A glutamate on a loop of lysozyme from Frateuria sp. Soil773 marked the site, its acidic side chain set among arginines, alanines and a glycine. The binder was an antibody Fv, and numbering ran sequentially along each chain shown. All structures and outcomes here were computed predictions, not experimental measurements.

Target: MFSDRIADAEHAVRRAVAGRELTQEQFDAAVAFVYNTGAHSARALAPANYGRMDEVARNIRQYVHGCPRDRQGHTVGPYRVSAGLVQRRAREAAAFNGRMP

Starting design: VH: DVQLQESGPSLVKPSQTLSLTCSVTGDSFTYLIWSWIRKFPGNRLEYMGYVSYRGYTSYNPSLKSRISITRDTSKNQYYLDLNSVTTEDTATYYCANTVLGYWGQGTLVTVSA VL: DIVLTQSPATLSVTPGNSVSLSCRASQSVDGYLHWYQQKSHESPRLLIKAASTRASGIPSRFSGSGSGTDFTLSINSVETEDFGMYFCQQIYSPLFTFGGGTKLEIK

Predicted complex (target, then binder):
């Protein structure tokens, strides 16, 4: 189950960045991002093909909205900024800036 | 800008190996994916395969037993070897990064006795 | 293997008229589709990236649309320099296959 979802995220990353090889740090961060947000989010990575890692970082930082969920996983609130996603996106985006926070 | 140039023989005999070189010059070729494409008489394009900067390859299944794509990062070159050629391998061969739109000029290779 | 079918195979047009070229994929490629132009004795030229984004230096009369399996290249007011071959290419799955091409020729 986890291996299937990880493989799907890896495939989505490789599709989005088909013209250039990512560093291992960048690839791992990209896979974590896509795994967490879904395959549709891999398009945020496309600027990496042109070496525009700053654009990738900016795109990743925009994926900070979600809906609150109950214990059964059902949506119970409005689509809003999540502080946890803000922090997670910042960690993932850092792989593309070449800087340590 | 990145510049690509194919080199190698223009005539190869059937059953021999077709070997071509792509020389890469210009800025920022590190980590790019490098591919070979051929254009047959009649204007059909075939994606033959690629090699990554780290040496990972992907080959067209129709060519998988005959094709090898390799690279030498110290020379900024990458290579095509196509074994056991026939007249059906007559084509113009391009080295390229088709995702980014970088193409060499192409080289016509004729396979003839 | 993802097969791309281009239609029509040949399209005859009078300069100044507009045309649309079709590319259909055997399975979804999302938006991972390029359009290339190739004139006689030249290397292919990237026109449209990722279904709808014009490549650098491409005139605005070229535009792309579509997603999934159905894609269109539109040329508004064809100019004489536009005649030649047009190819779609999927970049969704390794073995980045090309369509069979559409030849755009003067009517």
């Amino acid at each position: 189950m986890f291996s299937d979802r990880i493989a799907d995220a890896e495939h989505a990353v490789r599709r989005a960045v088909a013209g250039r090889e990512l560093t291992q740090e960048q690839f791992d961060a990209a896979v974590a991002f896509v795994y967490n947000t879904g395959a549709h989010s891999a398009r945020a990575l496309a600027p990496a093909n042109y070496g525009r890692m700053d654009e990738v970082a900016r795109n990743i930082r925009q994926y900070v909205h979600g809906c609150p969920r109950d214990r059964q996983g059902h949506t119970v609130g409005p689509y809003r900024v999540s502080a946890g996603l803000v922090q997670r996106r910042a960690r993932e985006a850092a792989a593309f800036n070449g800087r340590m926070p | 800008d990145v510049q690509l140039q194919e080199s190698g023989p223009s005539l190869v005999k059937p059953s021999q190996t077709l070997s071509l070189t792509c020389s890469v010059t210009g800025d920022s070729f590190t980590y790019l994916i490098w591919s070979w494409i051929r254009k047959f008489p009649g204007n059909r394009l075939e994606y033959m395969g690629y090699v990554s900067y780290r040496g990972y390859t992907s080959y067209n299944p129709s060519l998988k037993s005959r094709i090898s794509i390799t690279r030498d990062t110290s020379k900024n070159q990458y290579y095509l070897d196509l074994n056991s050629v026939t007249t059906e391998d007559t084509a113009t061969y391009y080295c390229a990064n088709t995702v980014l739109g970088y193409w060499g000029q192409g080289t016509l290779v004729t396979v003839s006795a | 293997d993802i097969v791309l079918t281009q239609s029509p195979a040949t399209l005859s047009v009078t300069p100044g008229n507009s045309v649309s070229l079709s590319c259909r994929a055997s399975q979804s490629v999302d938006g991972y589709l390029h359009w290339y132009q190739q004139k006689s004795h030249e290397s292919p030229r990237l026109l449209i990236k990722a279904a709808s984004t014009r490549a650098s230096g491409i005139p605005s009369r070229f535009s792309g649309s579509g997603s999934g399996t159905d894609f269109t290249l539109s040329i508004n007011s064809v100019e004489t320099e536009d005649f030649g071959m047009y190819f779609c290419q999927q970049i969704y799955s390794p073995l980045f296959t090309f369509g069979g091409g559409t030849k755009l020729e003067i009517k």

In the starting model, the heavy chain gathered around the target loop from Ala18 to Leu22, including that glutamate, Glu21, and reached across to target Asn49 and Tyr50. The light chain lay against the target helix bearing Arg15 and Ala16. Each trial was made on the baseline, the best design so far, and compared with it.

Trial 1 put isoleucine in place of heavy-chain Val99 in CDR-H3, and predicted affinity fell sharply. Valine had rested on target Ala18 and Gly19, while the variant could not be placed reliably. Such small target residues allow a close approach, so there may have been no room for an extra carbon. Valine stayed.

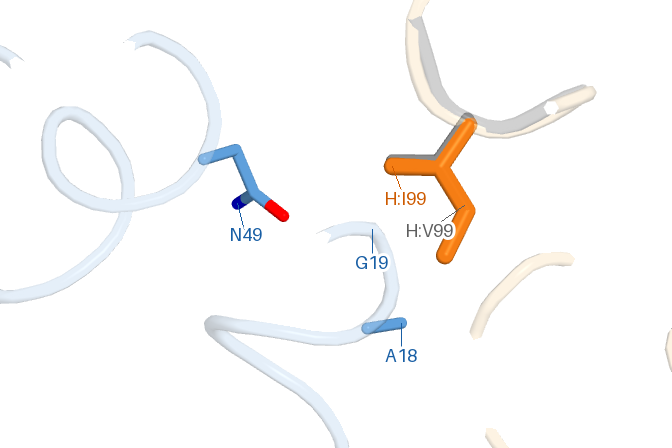
Isoleucine (orange) in place of heavy-chain Val99 (gray), overlaid on the earlier pose, with target Ala18, Gly19 and Asn49 in blue. These views use one predicted model apiece and draw its polar contacts as dashes; the text counts only contacts that most of the models share.

Trial 2, with glutamate in place of light-chain Tyr32 in CDR-L1, underperformed badly in silico and was dropped. The tyrosine had covered target Arg15 and Ala16, and no dependable binding geometry emerged without it. An acid could in principle pair with that arginine, but charge apparently did not make up for the ring's broad surface.

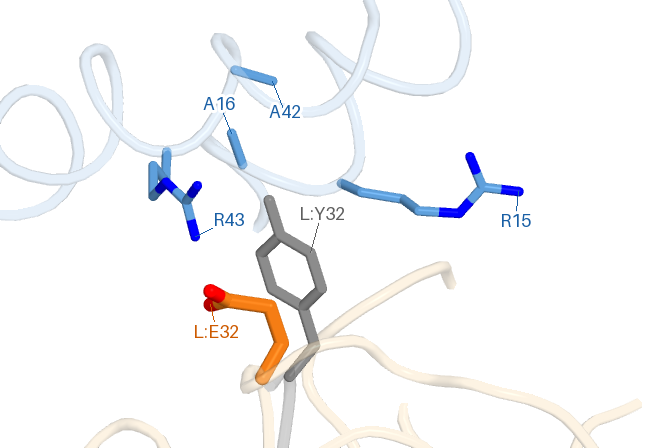
Glutamate in place of light-chain Tyr32, overlaid on the earlier pose near target Arg15, Ala16 and Ala42.

Trial 3 introduced isoleucine in place of heavy-chain Tyr31 in CDR-H1 and was far inferior by the score. Tyrosine had lain against target Glu21, with a hydrogen bond joining their backbones. The variant's placement was uncertain, but branching so near the main chain may have disturbed that arrangement. The edit was discarded.

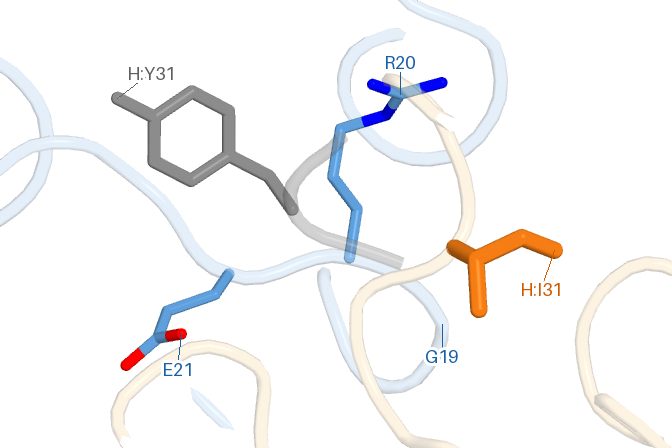
Isoleucine in place of heavy-chain Tyr31, superimposed on the earlier pose beside target Gly19, Arg20 and Glu21.

Trial 4 combined phenylalanine in place of heavy-chain Tyr56 in CDR-H2 with valine in place of light-chain Tyr92 in CDR-L3, and was predicted to bind much more weakly. Heavy-chain Tyr56 had only grazed target Glu21, whereas light-chain Tyr92 had leaned on target Arg15 and hydrogen-bonded to it through the backbone. The light-chain edit thus put more contact at risk, but the variant had no trustworthy pose and the effects could not be separated. Neither edit was kept.

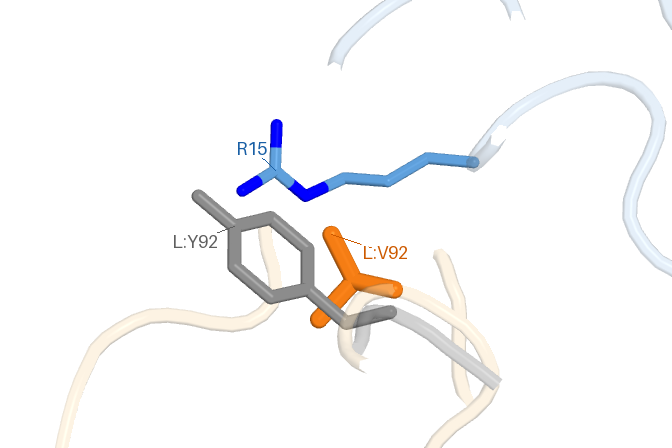
Valine in place of light-chain Tyr92, overlaid on the earlier pose beside target Arg15.

In trial 5, proline in place of heavy-chain Leu100 in CDR-H3 brought a steep fall in predicted affinity. Leucine had nestled against target Asn49 and Tyr50, and the variant found no convincing position. Proline reaches less far and restricts the backbone, so it may have both removed packing and bent the loop. The starting design remained the baseline.

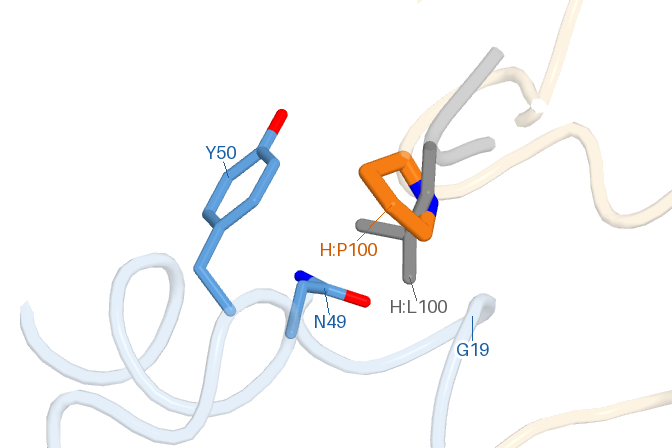
Proline in place of heavy-chain Leu100, set on the earlier pose with target Gly19, Asn49 and Tyr50.

Trial 6 put arginine in place of heavy-chain Tyr31 and outperformed the baseline in silico. Arginine preserved the backbone hydrogen bond and the packing with target Glu21, and also reached target Thr23. A long, flexible, positive side chain plausibly suited this polar stretch better than tyrosine or the short, branched isoleucine, although no salt bridge appeared at this stage. This design became the baseline.

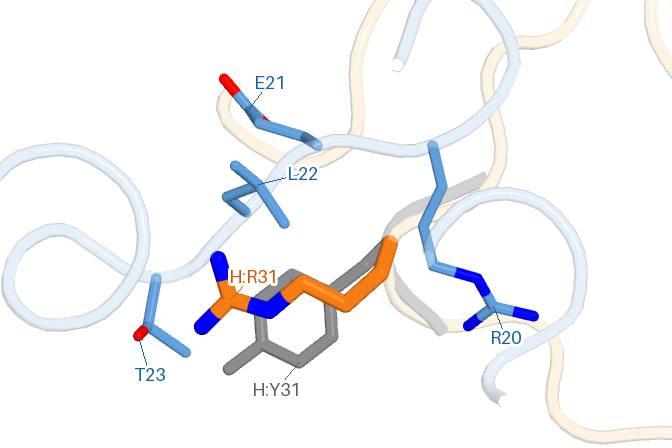
Arginine in place of heavy-chain Tyr31, with target Arg20, Glu21, Leu22 and Thr23.

Trial 7 paired threonine in place of heavy-chain Ile33 in CDR-H1 with glutamine in place of heavy-chain Tyr56, leaving predicted affinity about level. Threonine held the backbone hydrogen bond with target Gly19 but gave up isoleucine's packing on target Gly19 and Arg20. Glutamine made no lasting contact where tyrosine had brushed target Glu21. The backbone bond may have mattered more than the packing, unless the edits offset each other. Neither was carried forward.

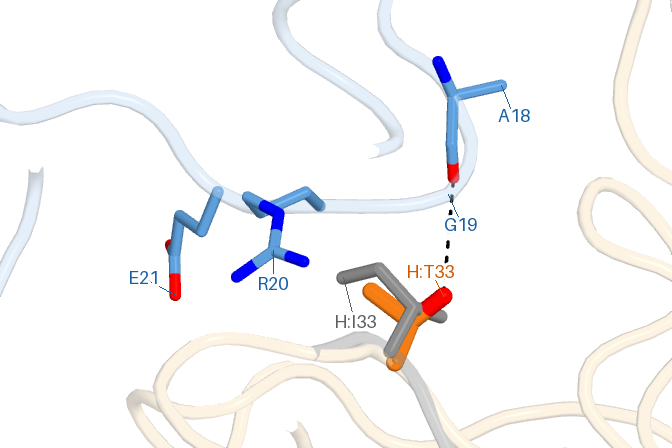
Threonine in place of heavy-chain Ile33, beside the target loop from Ala18 to Glu21.

With threonine in place of light-chain Tyr92, the design in trial 8 was expected to be a far weaker binder and was set aside. Its position on the target was unresolved. Like the valine tried there earlier, threonine is short and branched, and it probably could not match the ring's contact with target Arg15, despite also carrying a hydroxyl.

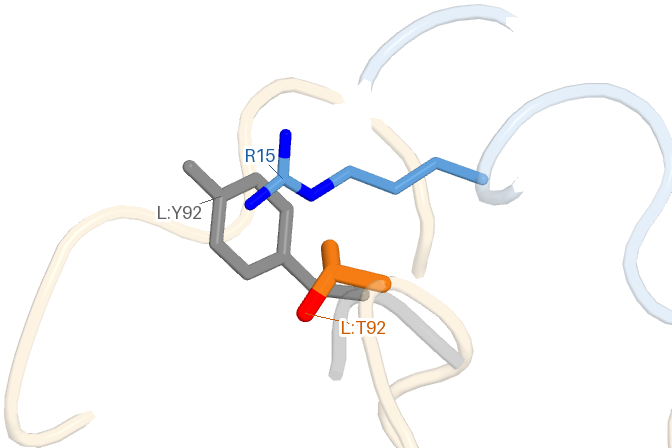
Threonine in place of light-chain Tyr92, superimposed on the earlier pose near target Arg15.

Trial 9 brought arginine in place of heavy-chain Tyr56 and isoleucine in place of light-chain Lys49, a framework residue, and was superior by the score. The arginine turned a glancing contact with target Glu21 into a salt bridge, though it sat near the like charge of target Arg14, and heavy-chain Arg54 lost its own bridge to that glutamate. Isoleucine only skimmed target Tyr50, to which lysine had hydrogen-bonded. A better-placed salt bridge or the removal of a lysine costly to shield from water could each have helped, so neither edit could take the credit. Both entered the baseline.

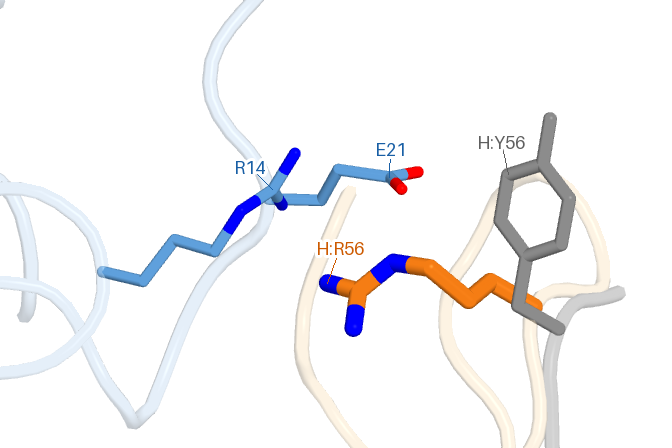
Arginine in place of heavy-chain Tyr56, with target Arg14 and Glu21.

Trial 10 put glycine in place of light-chain Tyr32, and predicted affinity fell a long way. No reliable complex was modelled once the side chain covering target Arg15 and Ala16 was gone. Together with the glutamate result, this suggested that the helix needed a broad surface against it. Tyrosine was retained.

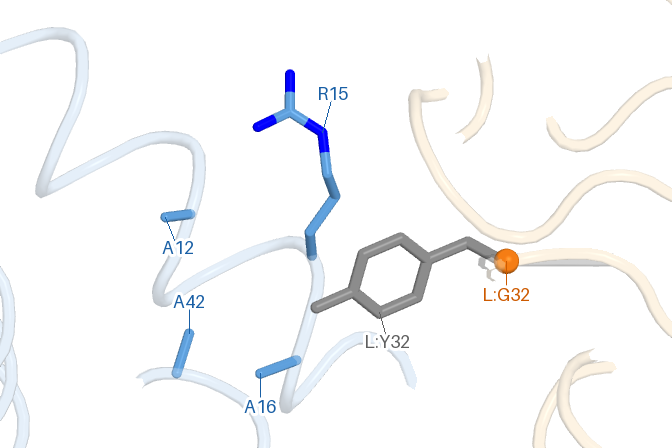
Glycine in place of light-chain Tyr32, overlaid on the earlier pose with target Ala12, Arg15, Ala16 and Ala42.

Trial 11, with arginine in place of light-chain Phe96 in CDR-L3, was predicted to bind more tightly. Phenylalanine had scarcely reached target Ala18, whereas arginine pressed against it and hydrogen-bonded to its backbone. Heavy-chain Arg31 also gained a salt bridge with target Glu21. The improvement plausibly came from offering a backbone carbonyl a donor, which phenylalanine's ring lacks. The edit joined the baseline.

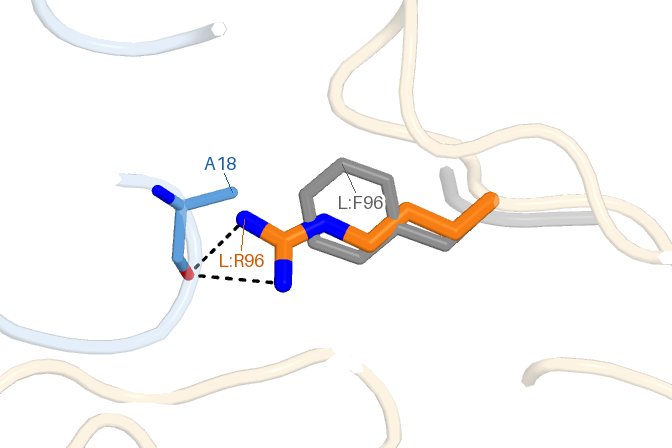
Arginine in place of light-chain Phe96, beside target Ala18.

In trial 12, leucine in place of light-chain Ile91 in CDR-L3 was roughly equivalent by the score. Isoleucine had lightly touched target Arg15 and Ala18, and leucine brushed only the arginine. Exchanging similar hydrophobic side chains at so marginal a contact seemed to matter little, and the baseline stood.

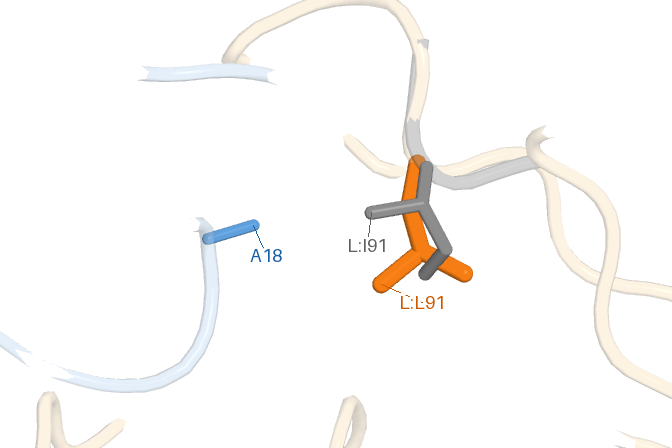
Leucine in place of light-chain Ile91, near target Ala18.

Trial 13 introduced leucine in place of light-chain Tyr92 and underperformed by a wide margin in silico. Leucine still lay against target Arg15, but the backbone hydrogen bond to it disappeared. Elsewhere, the backbone of heavy-chain Phe29 gained a hydrogen bond to target Arg20, and heavy-chain Arg31 lost its salt bridge with target Glu21. Hydrophobic contact alone appeared insufficient, perhaps because the flat ring had held the target arginine in position for bonding. The edit was rejected.

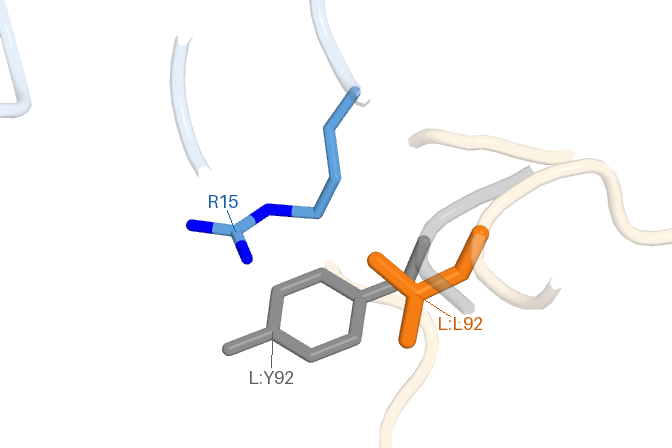
Leucine in place of light-chain Tyr92, set on the earlier pose beside target Arg15.

Trial 14 put threonine in place of heavy-chain Ser28 in CDR-H1, and predicted affinity hardly moved. Serine had made no persistent contact, and threonine just reached target Pro101. The salt bridge from heavy-chain Arg31 to target Glu21 vanished here too, which suggested that its loss did not explain the previous trial's fall. Serine stayed.

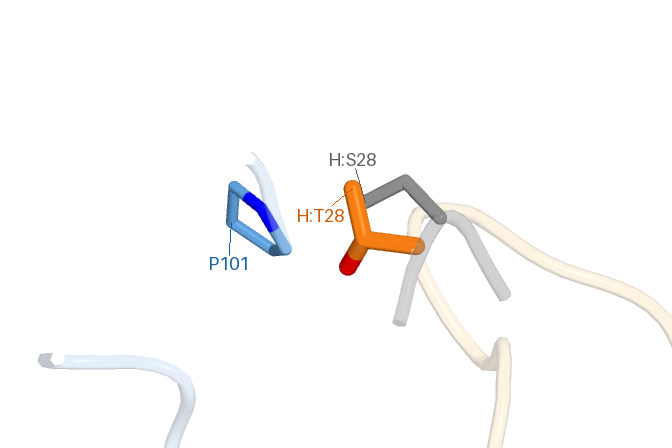
Threonine in place of heavy-chain Ser28, near target Pro101.

Trial 15 joined asparagine in place of heavy-chain Ser52 in CDR-H2 with leucine in place of light-chain Tyr92, giving what was expected to be a much weaker binder. Serine had fitted against target Glu21 and hydrogen-bonded to it, and tyrosine had engaged target Arg15, but the variant's contacts could not be read with confidence. The leucine alone had already caused a large fall, so the asparagine's effect remained unknown. Both edits were dropped.

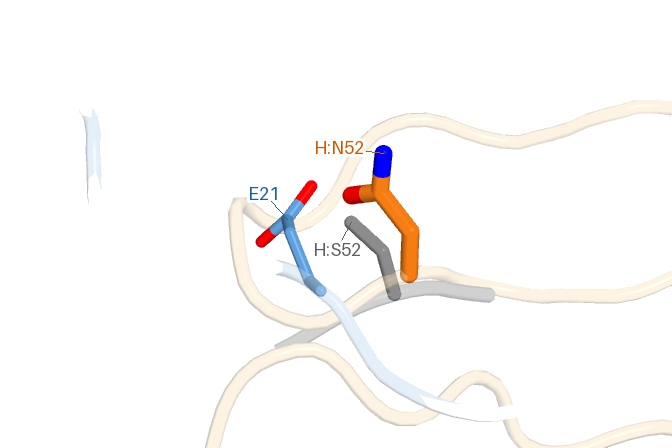
Asparagine in place of heavy-chain Ser52, overlaid on the earlier pose beside target Glu21.

Trial 16, with isoleucine in place of heavy-chain Phe29 in CDR-H1, performed about as well as the baseline in silico. A faint contact with target Pro101 disappeared, and heavy-chain Arg31 lost both its salt bridge with target Glu21 and its side-chain hydrogen bond to that residue's backbone. The contacts did not explain why these losses cost so little. The edit was not adopted.

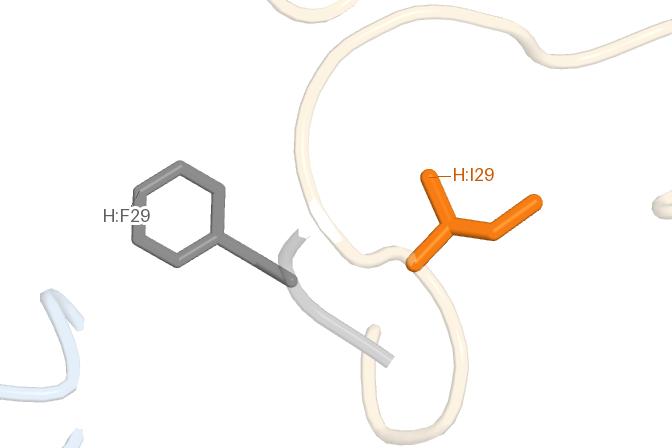
Isoleucine in place of heavy-chain Phe29, with the old binder laid onto the new pose and no target residue near enough to draw.

Trial 17 combined serine in place of heavy-chain Arg31 with phenylalanine in place of light-chain Arg96, and was predicted to bind more weakly. Serine kept the backbone-to-backbone bond with target Glu21 and added a hydrogen bond to target Arg20. It lacked arginine's salt bridge, its side-chain bonds to the backbone of target Glu21 and Leu22, and its contact with target Thr23. Phenylalanine again only grazed target Ala18. Undoing trial 11 could have accounted for the decline, leaving serine's share uncertain, and both arginines were retained.

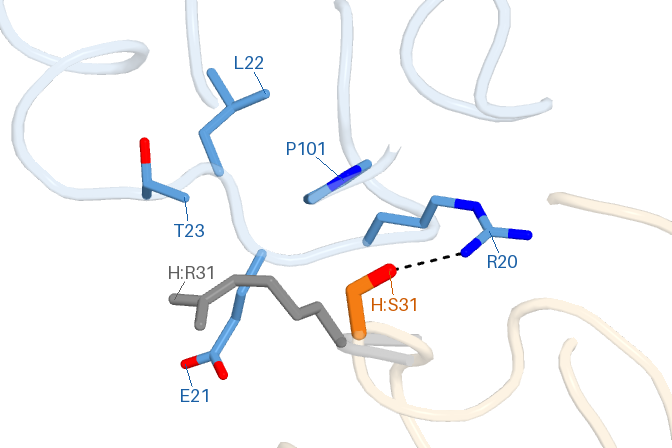
Serine in place of heavy-chain Arg31, with target Arg20, Glu21, Leu22 and Thr23.

The best design overall was the baseline set in trial 11: VH: DVQLQESGPSLVKPSQTLSLTCSVTGDSFTRLIWSWIRKFPGNRLEYMGYVSYRGRTSYNPSLKSRISITRDTSKNQYYLDLNSVTTEDTATYYCANTVLGYWGQGTLVTVSA VL: DIVLTQSPATLSVTPGNSVSLSCRASQSVDGYLHWYQQKSHESPRLLIIAASTRASGIPSRFSGSGSGTDFTLSINSVETEDFGMYFCQQIYSPLRTFGGGTKLEIK

It carried arginine in place of each of heavy-chain Tyr31, heavy-chain Tyr56 and light-chain Phe96, along with isoleucine in place of light-chain Lys49. It was far superior to the starting design by the score, although confidence in its modelled interface was only moderate.

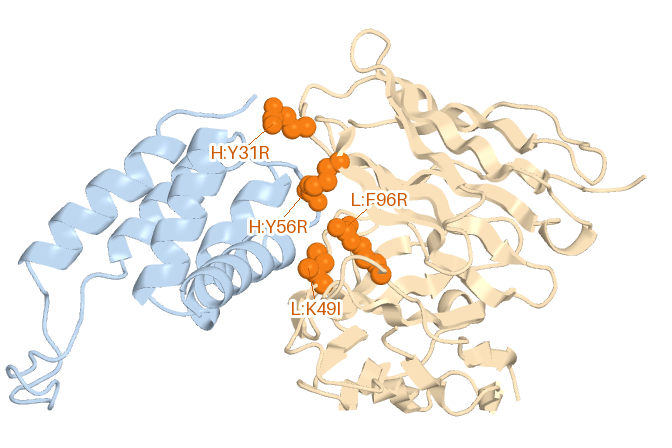
The whole final complex, with the target pale blue, the binder pale orange and the side chains that differ from the start as orange spheres.

Against the target loop, the predictions favored hydrogen bonding and long, positive side chains. Arginine suited heavy-chain position 31, along target Glu21 to Thr23, and light-chain position 96, at the backbone of target Ala18. Heavy-chain Arg56 was supported only in combination with light-chain Ile49, and no particular salt bridge was shown to be essential. Heavy-chain Ser52 and Asn97 supplied further hydrogen bonds to the loop, as did the backbones of heavy-chain Thr30, Ile33 and Arg54.

For packing, the predictions favored tyrosines at light-chain positions 32 and 92 against target Arg15, a compact valine at heavy-chain position 99 over target Ala18 and Gly19, and leucine at heavy-chain position 100 against target Asn49 and Tyr50. Modest edits at heavy-chain positions 28 and 29 and light-chain position 91 made little difference. The edits to avoid, by these predictions, were smaller or nonaromatic replacements for either of those tyrosines, isoleucine at heavy-chain position 31 or 99, and proline at heavy-chain position 100.